Mutating a minibinder against a bacterial heme ABC transporter protein

The target is the ATP-binding (ABC) protein of a bacterial heme ABC superfamily transporter.

Target sequence: MMIRARGVSFRYGERTILDGVDLDVRAGEFVGLLGPNGAGKTTLLSVLCGDLDGWQGTVELDRVPLQEIARPDLALRRSVMPQFSEFPFSYLVHDIVMMGRSPHPRGPEDAILVEAAMERTEVTGLADREVTALSGGERSRVTLARVLAQDTPYVFLDEPTAALDICHQERTMEICQELAAAGCAVVAVMHDVGLAAACCDRIALLSEGKLVAAGDPEEVITEGNLTSVYGWPIDVITLSTGDLVVLPRRPWNPTRDERRTPCPEMQHR

Starting binder: MDEFEKAMLEEIEEAEKLLKEADYDPFMKALLKSMAELFVAYQKSKDEEEKISIYAEFRNVKELFENAYRRYMREKAKKKKKR

Predicted starting complex, target first:
């Protein structure tokens, strides 16, 4: 079970947004899609999930060309959390989460899956609130609940942690890891390089519409790659546990030791 | 009008027809309003990545609308059959 993208290119007007992207996404993998703003992350996600037309190259979902899959059948295979969480006005959170079940025939499992999704995203207490009364972070968690309730083998998330505090960011990463462990293929556009390095099974690093590197976090999240892609000197430190720490250099900013004792220090932490 | 803008307008027109067939279901009406708001936001945006993201979200809301329509028509047919 996999998505296979080859030579994926996309132009918006005269500007090339994606330029020959090759990417595989397999069942059981949580893939983080990283890169600076304007690199094409949201565009690539939208191509892979079937929400964007007019691209060149090939995208296959389980060996079937994406364009040959009818929309109702696609909705049974993948779910999408978009970057902007827009909701119908005047509806309750519970009703929005229940909409995740709409691709499926009505059945007794709908209530069970909706309840579970709301508990996993910590929105059960919001069930009777109108969506217009929610904060941005609450809207994001409700949207994630709707996505989980759809119950599909492919899950696409566009910046799912952007509006969340640290607790809910960690919850969201745990959810993605659990989905992958259960056999789902998960793709998330992320901005937090450190969080992606810690939580994703694989990283895909985009710059200027091209895939610079893809693979295990330790192979992709390197000082060379990050400095080149983000245009800023970035240190990457491997801890004895194998965990990566990503540190943008701040040569103007004294270290804590330098603030207490005047000592020149190479700005490594 | 670019290709995405043209496509969104055509989809809104089709959704209006489906809404009438669904007896102006209030939930579907709200989804159609969201589609129209995304279309306007698309027209106003000057950032290419934002425009693509708005289009993708429009497609997502359209899918919700169409799934709601299918469920509505399925339930309507069940009520007619039971009479």
């Amino acid at each position: 079970m996999m998505i296979r993208a080859r030579g994926v290119s996309f132009r918006y007007g005269e500007r090339t947004i994606l330029d020959g992207v090759d990417l595989d996404v397999r069942a059981g993998e949580f893939v983080g899609l990283l890169g600076p703003n304007g690199a094409g992350k949201t565009t690539l996600l939208s191509v892979l999930c079937g929400d964007l037309d007019g691209w060149q190259g090939t995208v296959e979902l389980d060996r079937v060309p994406l364009q040959e899959i009818a929309r109702p059948d696609l909705a049974l295979r993948r779910s999408v959390m978009p970057q902007f969480s827009e909701f119908p006005f005047s509806y309750l959170v519970h009703d929005i989460v229940m909409m995740g079940r709409s691709p499926h025939p009505r059945g007794p499992e709908d209530a069970i899956l909706v309840e579970a999704a709301m508990e996993r995203t910590e929105v059960t207490g919001l069930a009777d609130r109108e969506v217009t009364a929610l904060s941005g972070g609450e809207r994001s968690r409700v949207t994630l609940a709707r996505v989980l309730a759809q119950d599909t083998p492919y899950v696409f998330l566009d910046e799912p942690t952007a509006a969340l505090d640290i607790c809910h960011q960690e919850r969201t990463m745990e959810i993605c890891q659990e989905l992958a462990a259960a056999g789902c293929a998960v793709v998330a556009v992320m901005h937090d390089v450190g969080l992606a390095a810690a939580c994703c099974d694989r990283i895909a690093l985009l710059s200027e519409g091209k895939l610079v590197a893809a693979g295990d976090p330790e192979e992709v999240i390197t000082e060379g790659n990050l400095t080149s892609v983000y245009g800023w000197p970035i240190d990457v430190i491997t801890l004895s546990t194998g965990d990566l720490v990503v540190l943008p250099r701040r040569p103007w900013n004294p270290t804590r030791d330098e603030r207490r004792t005047p000592c020149p220090e190479m700005q490594h932490r | 009008m670019d290709e995405f803008e043209k496509a969104m307008l055509e989809e809104i027109e089709e959704a209006e027809k489906l809404l009438k067939e669904a007896d102006y279901d209030p939930f579907m009406k709200a989804l159609l309003k969201s589609m129209a708001e995304l279309f306007v936001a698309y027209q106003k945006s000057k950032d290419e990545e934002e425009k693509i993201s708005i289009y993708a979200e429009f497609r997502n809301v359209k899918e919700l609308f169409e799934n709601a329509y299918r469920r509505y028509m399925r339930e309507k047919a069940k009520k007619k059959k039971k009479r």

Every structure and binding outcome here is predicted by computation, and none is measured.

1. What do D2G, I52T, N60K and L64I do to the binder? Loop residue D2 hydrogen-bonds to target Y12. In helix 3, I52 nestles among target F10, Y12, I17, T43 and L52, N60 grazes the target, and L64 meets target M99 and R146. Result: Predicted affinity is far lower, and the starting binder remains the working design. No reliable complex emerges. Small, polar threonine may poorly fill the hydrophobic site of binder I52, but its effect is not isolated.

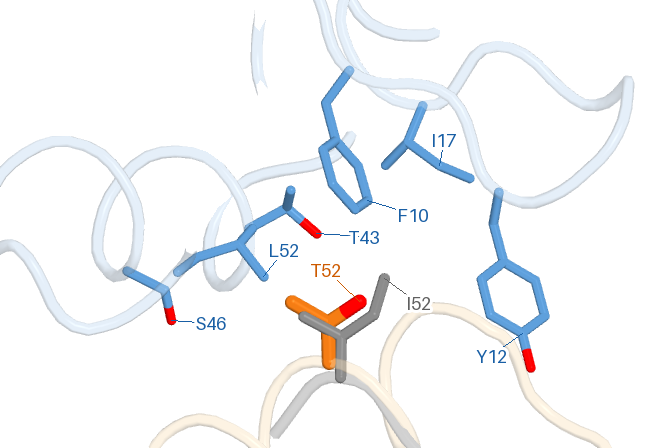
I52T near target F10, Y12, I17 and L52, with the old side chain gray, the new one orange and target residues blue. In every panel, a dashed line is a polar contact in that particular model; the text counts only contacts that most of the models share.

2. How does a variant with P26L, E49K, L64M and E75K fare? P26, in helix 2, makes a backbone hydrogen bond to target Y91. In helix 3, E49 hydrogen-bonds to the backbone of target G38, L64 touches target M99 and R146, and E75 touches target R106. Result: The calculation strongly disfavors it. The binder cannot be placed with confidence, so contacts offer no explanation, though K75 could repel target R106.

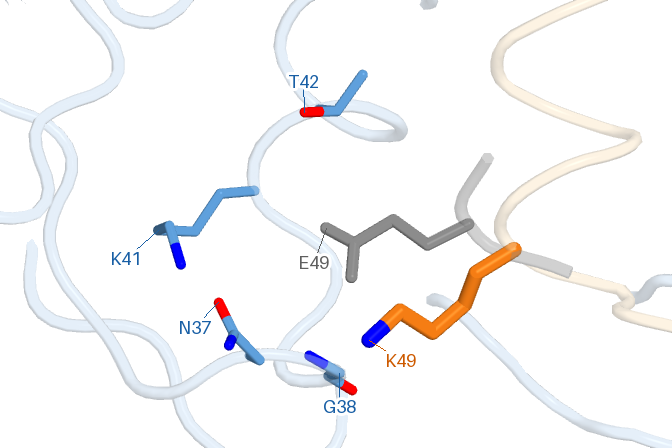
E49K beside target N37, G38, K41 and T42.

3. What about E49H alone, replacing the glutamate bonded to the target's G38 loop? Result: It is expected to help, and joins the working design. Histidine keeps the backbone bond and adds contact with target I17. Its ring probably suits this hydrophobic edge, outweighing the hydrogen bonds lost from binder S53 and E57 to target Q83 and E86.

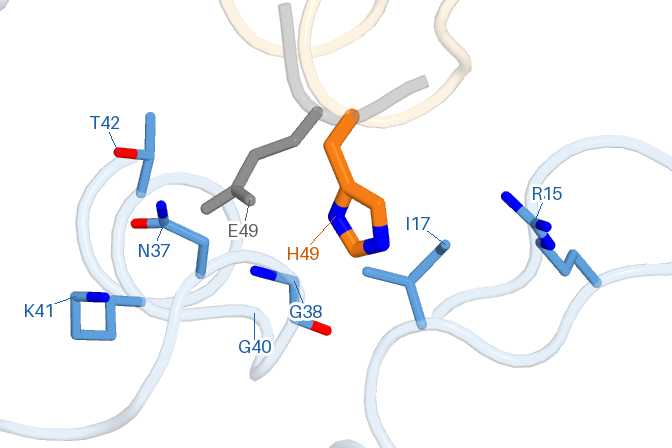
E49H with target R15, I17 and G38.

4. What follows from F27I, E48Q, R59Y and L64Y? F27, in helix 2, lies against target Y91 and M99. In helix 3, E48 and R59 form salt bridges with target R15 and D53, and L64 meets target M99 and R146. Result: The set is predicted to be very harmful. I27 retains its contacts and Y64 adds a hydrogen bond to target Q150, but both salt bridges vanish, which may contribute.

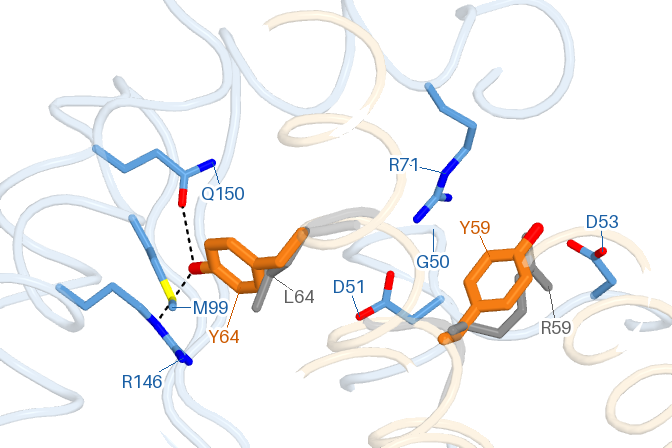
L64Y and R59Y among target D53, R71, M99, R146 and Q150.

5. How do A41K, E48P, R59K and E75D compare with the working design? A41, in helix 2, has no stable contact. E48 pairs with target R15, R59 pairs with target D53 but lies near positive target R71, and E75 touches target R106. Result: Predicted affinity is higher, and all four are carried forward. D75 gains a salt bridge to target R106, K59 keeps its bridge without the close like charge, and binder S53 regains its bond to target Q83. P48 keeps packing but forfeits its bridge, while K41 finds no steady partner. Better charge placement is a plausible reason.

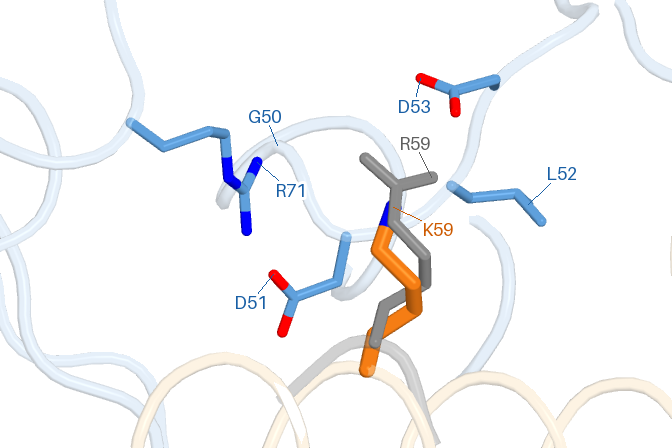
R59K near target D51, D53 and R71.

6. What happens with A30Y, where a helix 2 alanine rests on target P88 and Y91? Result: The mutation is expected to hurt and is dropped. Tyrosine additionally reaches target F87, F89 and I96, so extra contact is not enough. It may compete for room with binder F27, which also touches target Y91 and I96.

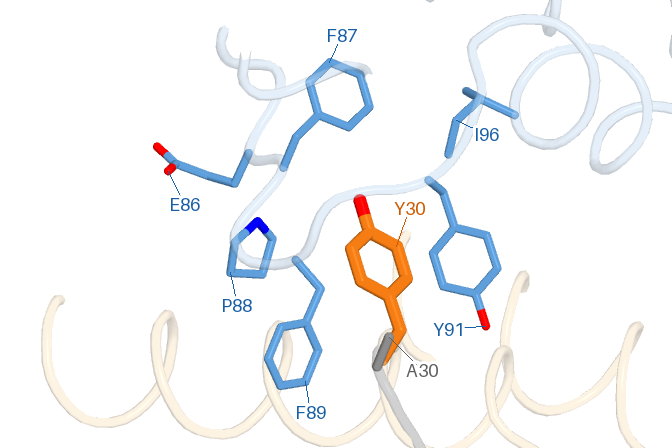
A30Y beside target F87, P88, F89, Y91 and I96.

7. What is the effect of E63N? This helix 3 glutamate forms salt bridges with target R71 and R78 but sits near negative target D51. Result: It is predicted to be harmless, with no clear gain, so E63 stays. Asparagine hydrogen-bonds to target D51 and R71. New bonds and relieved repulsion seem to offset the lost bridges.

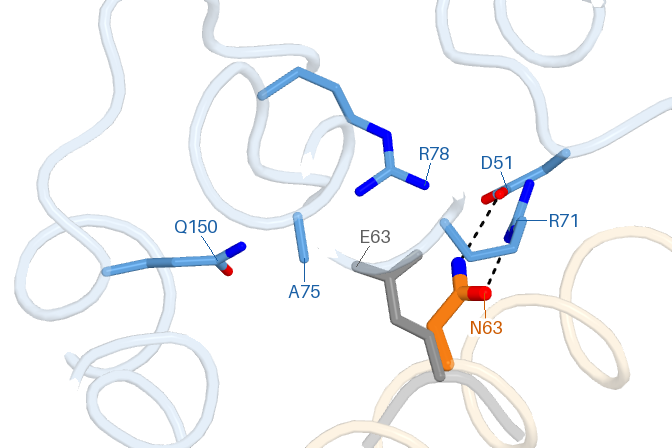
E63N among target D51, R71 and R78.

8. How do P26F, S34L, R70K and R71N fare? In helix 2, P26 bonds to target Y91 and S34 skims target P88. In helix 3, R70 rests on target P72, while binder R71 hydrogen-bonds to the target backbone at R101 and H104 and pairs with target D110. Result: The variant is disfavored by the calculation. F26 and L34 add packing, but K70 loosens and N71 makes only a bond to the backbone of target S102. Losing the long arginine's network probably outweighs the gains.

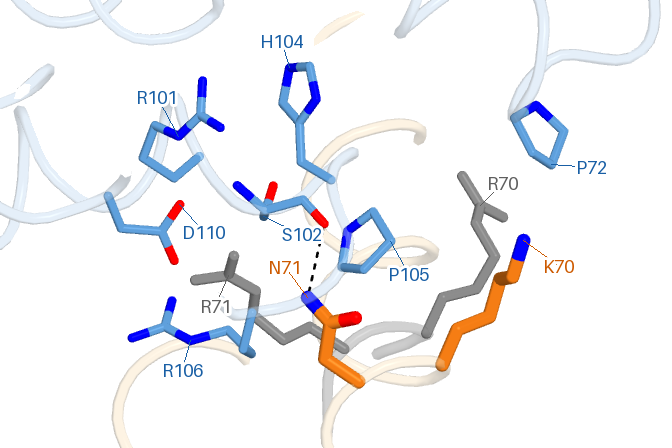
R71N and R70K with target P72, R101, S102, H104 and D110.

9. What do A30M, Y42H, K51L and E63R do? A30 touches target P88 and Y91, Y42 (helix 2) and K51 (helix 3) contact target Y12, and E63 pairs with target R71 and R78. Result: They are expected to hurt greatly. H42 and L51 still reach target Y12, but M30 shifts to target F89, and binder D2 and P26 lose hydrogen bonds. R63 pairs with target D51 yet approaches target R78, where repulsion may unsettle the fit.

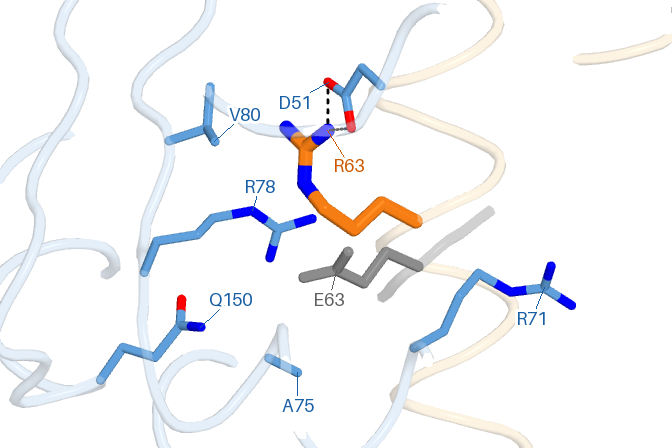
E63R near target D51, R71, R78 and V80.

10. What about N67Y, at a helix 3 position lying against target S102 and P103? Result: Predicted affinity is much lower. Tyrosine adds contact with target P72 and A75 and bonds to the backbone of target R71. However, binder I52 leaves target Y12, binder R70 leaves target P72, and binder R71 loses its bond to target R101. The bulky ring probably displaces the helix.

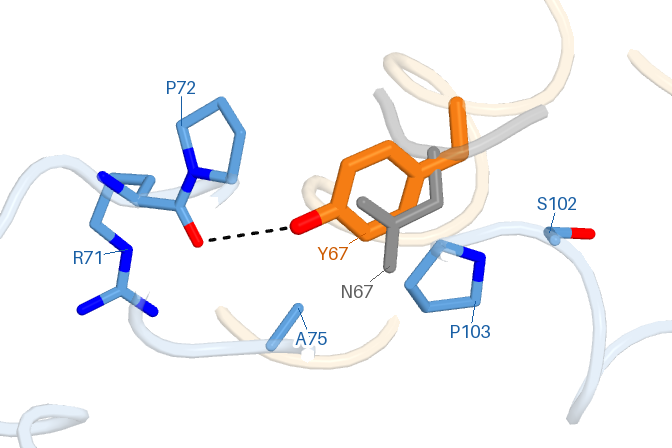
N67Y among target R71, P72, A75, S102 and P103.

11. What follows from P26L, Y42W, E63P and N67R? P26 and Y42 hydrogen-bond to target Y91 and Y12, E63 pairs with target R71 and R78, and N67 meets target S102 and P103. Result: This combination is heavily disfavored by the calculation. No dependable binding arrangement is found, leaving the cause uncertain. A proline in the middle of helix 3 could kink it, and R67 may be too large.

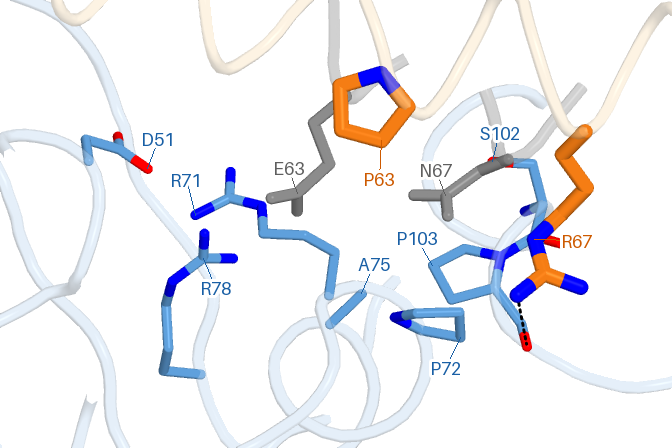
N67R and E63P with target D51, R71, R78, S102 and P103.

12. How do F27Y, Y42F, R70E and R74M fare? F27 contacts target Y91, D95, I96 and M99, Y42 bonds to target Y12, R70 touches target P72, and R74, in helix 3, bonds to the backbone of target H104. Result: They are predicted to be harmful. Y27 loses target D95 and I96, F42 can only pack, and E70 and M74 disengage. Binder R71 also loses its bond to target H104, suggesting a looser hold on that loop.

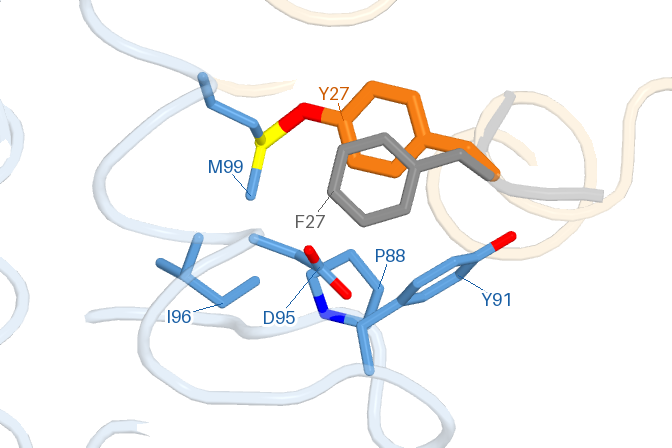
F27Y beside target Y91, D95, I96 and M99.

13. What does L64Q do to the leucine position facing target M99 and R146? Result: Predicted affinity is about the same, and L64 is retained. Glutamine only brushes those residues, and binder E57 loses contact with target F84. Close packing at binder position 64 appears dispensable.

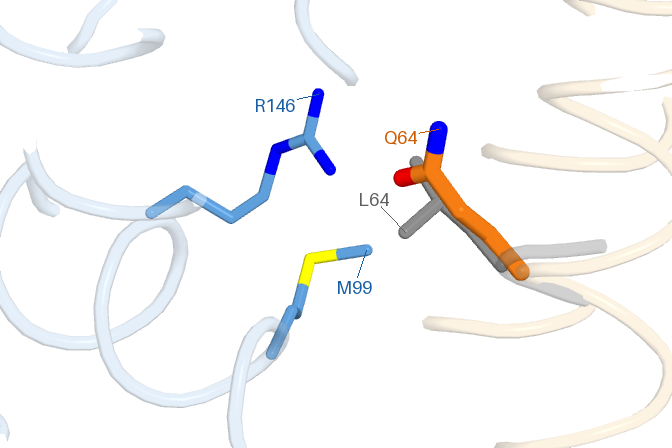
L64Q near target M99 and R146.

14. What is the effect of A30F, H49I, L64N and R71W? A30 touches target P88 and Y91, H49 target I17 and G38, and L64 target M99 and R146, while binder R71 holds target R101, H104 and D110. Result: The variant is expected to hurt. F30 trades target P88 for F89 and I96, I49 trades target G38 for R15, and N64 makes little contact. W71 keeps the bond to target H104 but loses those to target R101 and D110. That loss may matter, as may the vanished backbone bonds from binder P26 and F27 to target Y91.

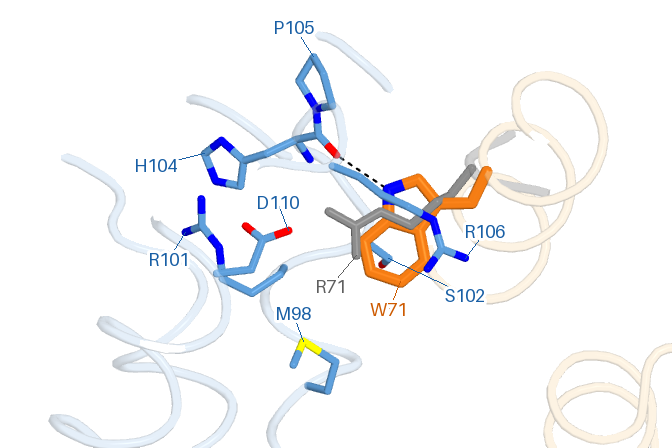
R71W with target R101, H104, R106 and D110.

15. What happens with F27Y, Y42F, K59Q and R71I? F27 and Y42 hydrogen-bond to target Y91 and Y12, while binder K59 and R71 pair with target D53 and D110. Result: Predicted affinity is far lower. Those hydrogen bonds and salt bridges all disappear, and I71 merely touches target S102. Removing polar anchors across the interface is the likely cause.

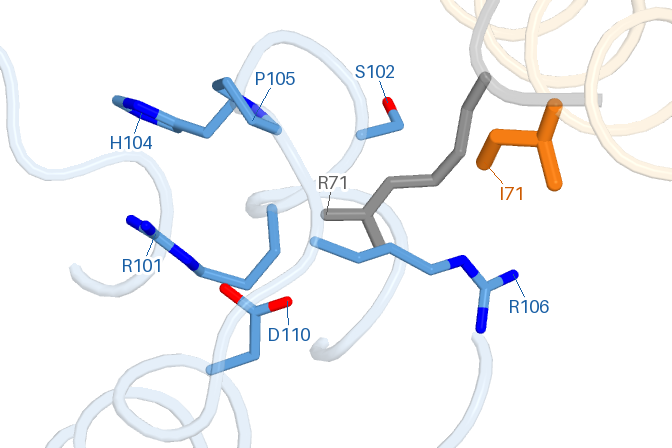
R71I near target R101, S102, H104 and D110.

16. How do F4I, N60D, R70L and D75E compare? F4, in helix 1, covers target F10, Y12 and L52. N60 bonds to the backbone of target V80, R70 touches target P72, and D75 pairs with target R106. Result: The calculation disfavors them. D60 exchanges its bond for a salt bridge to target R146, and L70 and E75 keep their partners. I4 reaches only target Y12, binder I52 loses that residue, and binder K59 loses its bridge. The smaller I4 may loosen the hydrophobic cluster.

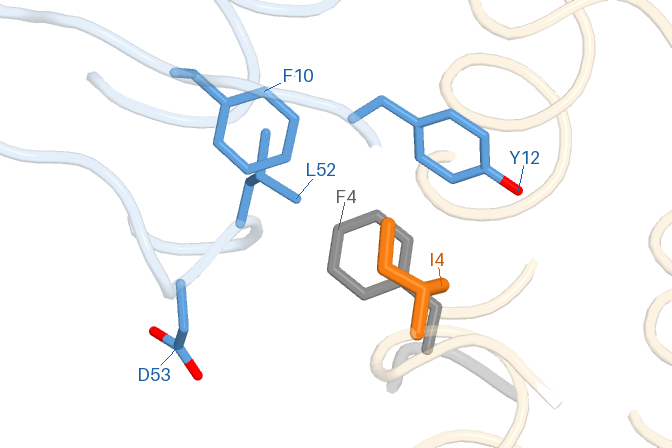
F4I beside target F10, Y12 and L52.

17. What do F27A, A30Y, E57S and K79R do? F27 covers target Y91, D95, I96 and M99, and A30 touches target P88 and Y91. In helix 3, E57 rests on target F84 and K79 has no stable contact. Result: They are predicted to be helpful, and all enter the working design. A27 keeps only its backbone bond to target Y91, while Y30 covers target P88, F89, Y91 and M99. Binder S57 and S34 gain bonds to the target backbone at F84 and E86, and R79 stays unengaged. Since A30Y alone is disfavored, removing F27 plausibly makes room for the tyrosine, though E57S may also contribute.

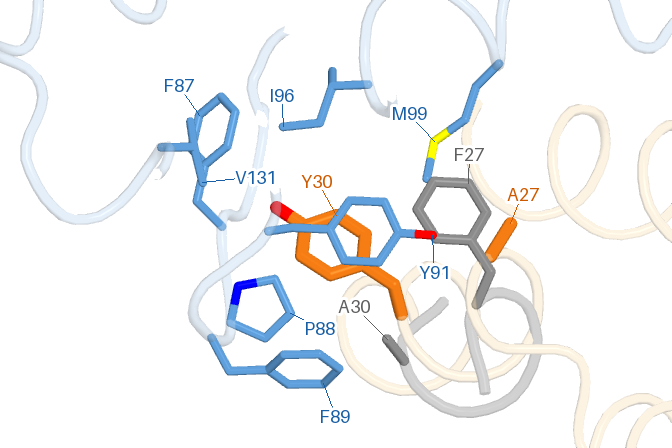
A30Y and F27A among target P88, F89, Y91 and M99.

The best design is variant 17, with predicted affinity far above the start and a confidently modelled interface. It carries F27A, A30Y, A41K, E48P, E49H, E57S, R59K, E75D and K79R.

Final binder: MDEFEKAMLEEIEEAEKLLKEADYDPAMKYLLKSMAELFVKYQKSKDPHEKISIYASFKNVKELFENAYRRYMRDKAKRKKKR

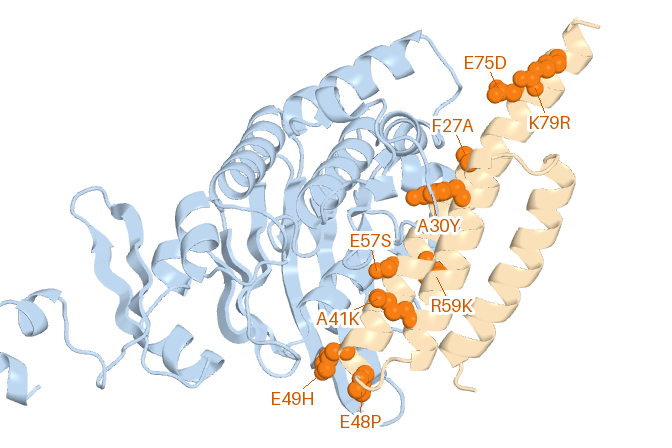
The final complex, with the target pale blue, the binder pale orange and side chains that differ from the start as orange spheres.

The predictions favor hydrophobic bulk at binder F4 and I52 against target F10, Y12 and L52, flanked by binder H49 and the hydrogen-bonding Y42. Over target P88 to Y91, they favor one aromatic ring between binder positions 27 and 30, with the other side chain small. Serines at binder 34, 53 and 57 supply hydrogen bonds along the same target loop.

Among charges, they favor binder K59 facing target D53, binder D75 facing target R106, and binder R71 reaching target D110 and the nearby backbone. Most of these preferences are inferred from combined mutations. Binder position 63 tolerates asparagine, and 64 tolerates glutamine. The predictions argue against tyrosine at binder 67, large side chains at both 27 and 30, and combinations that remove the positive charge at 59 or 71.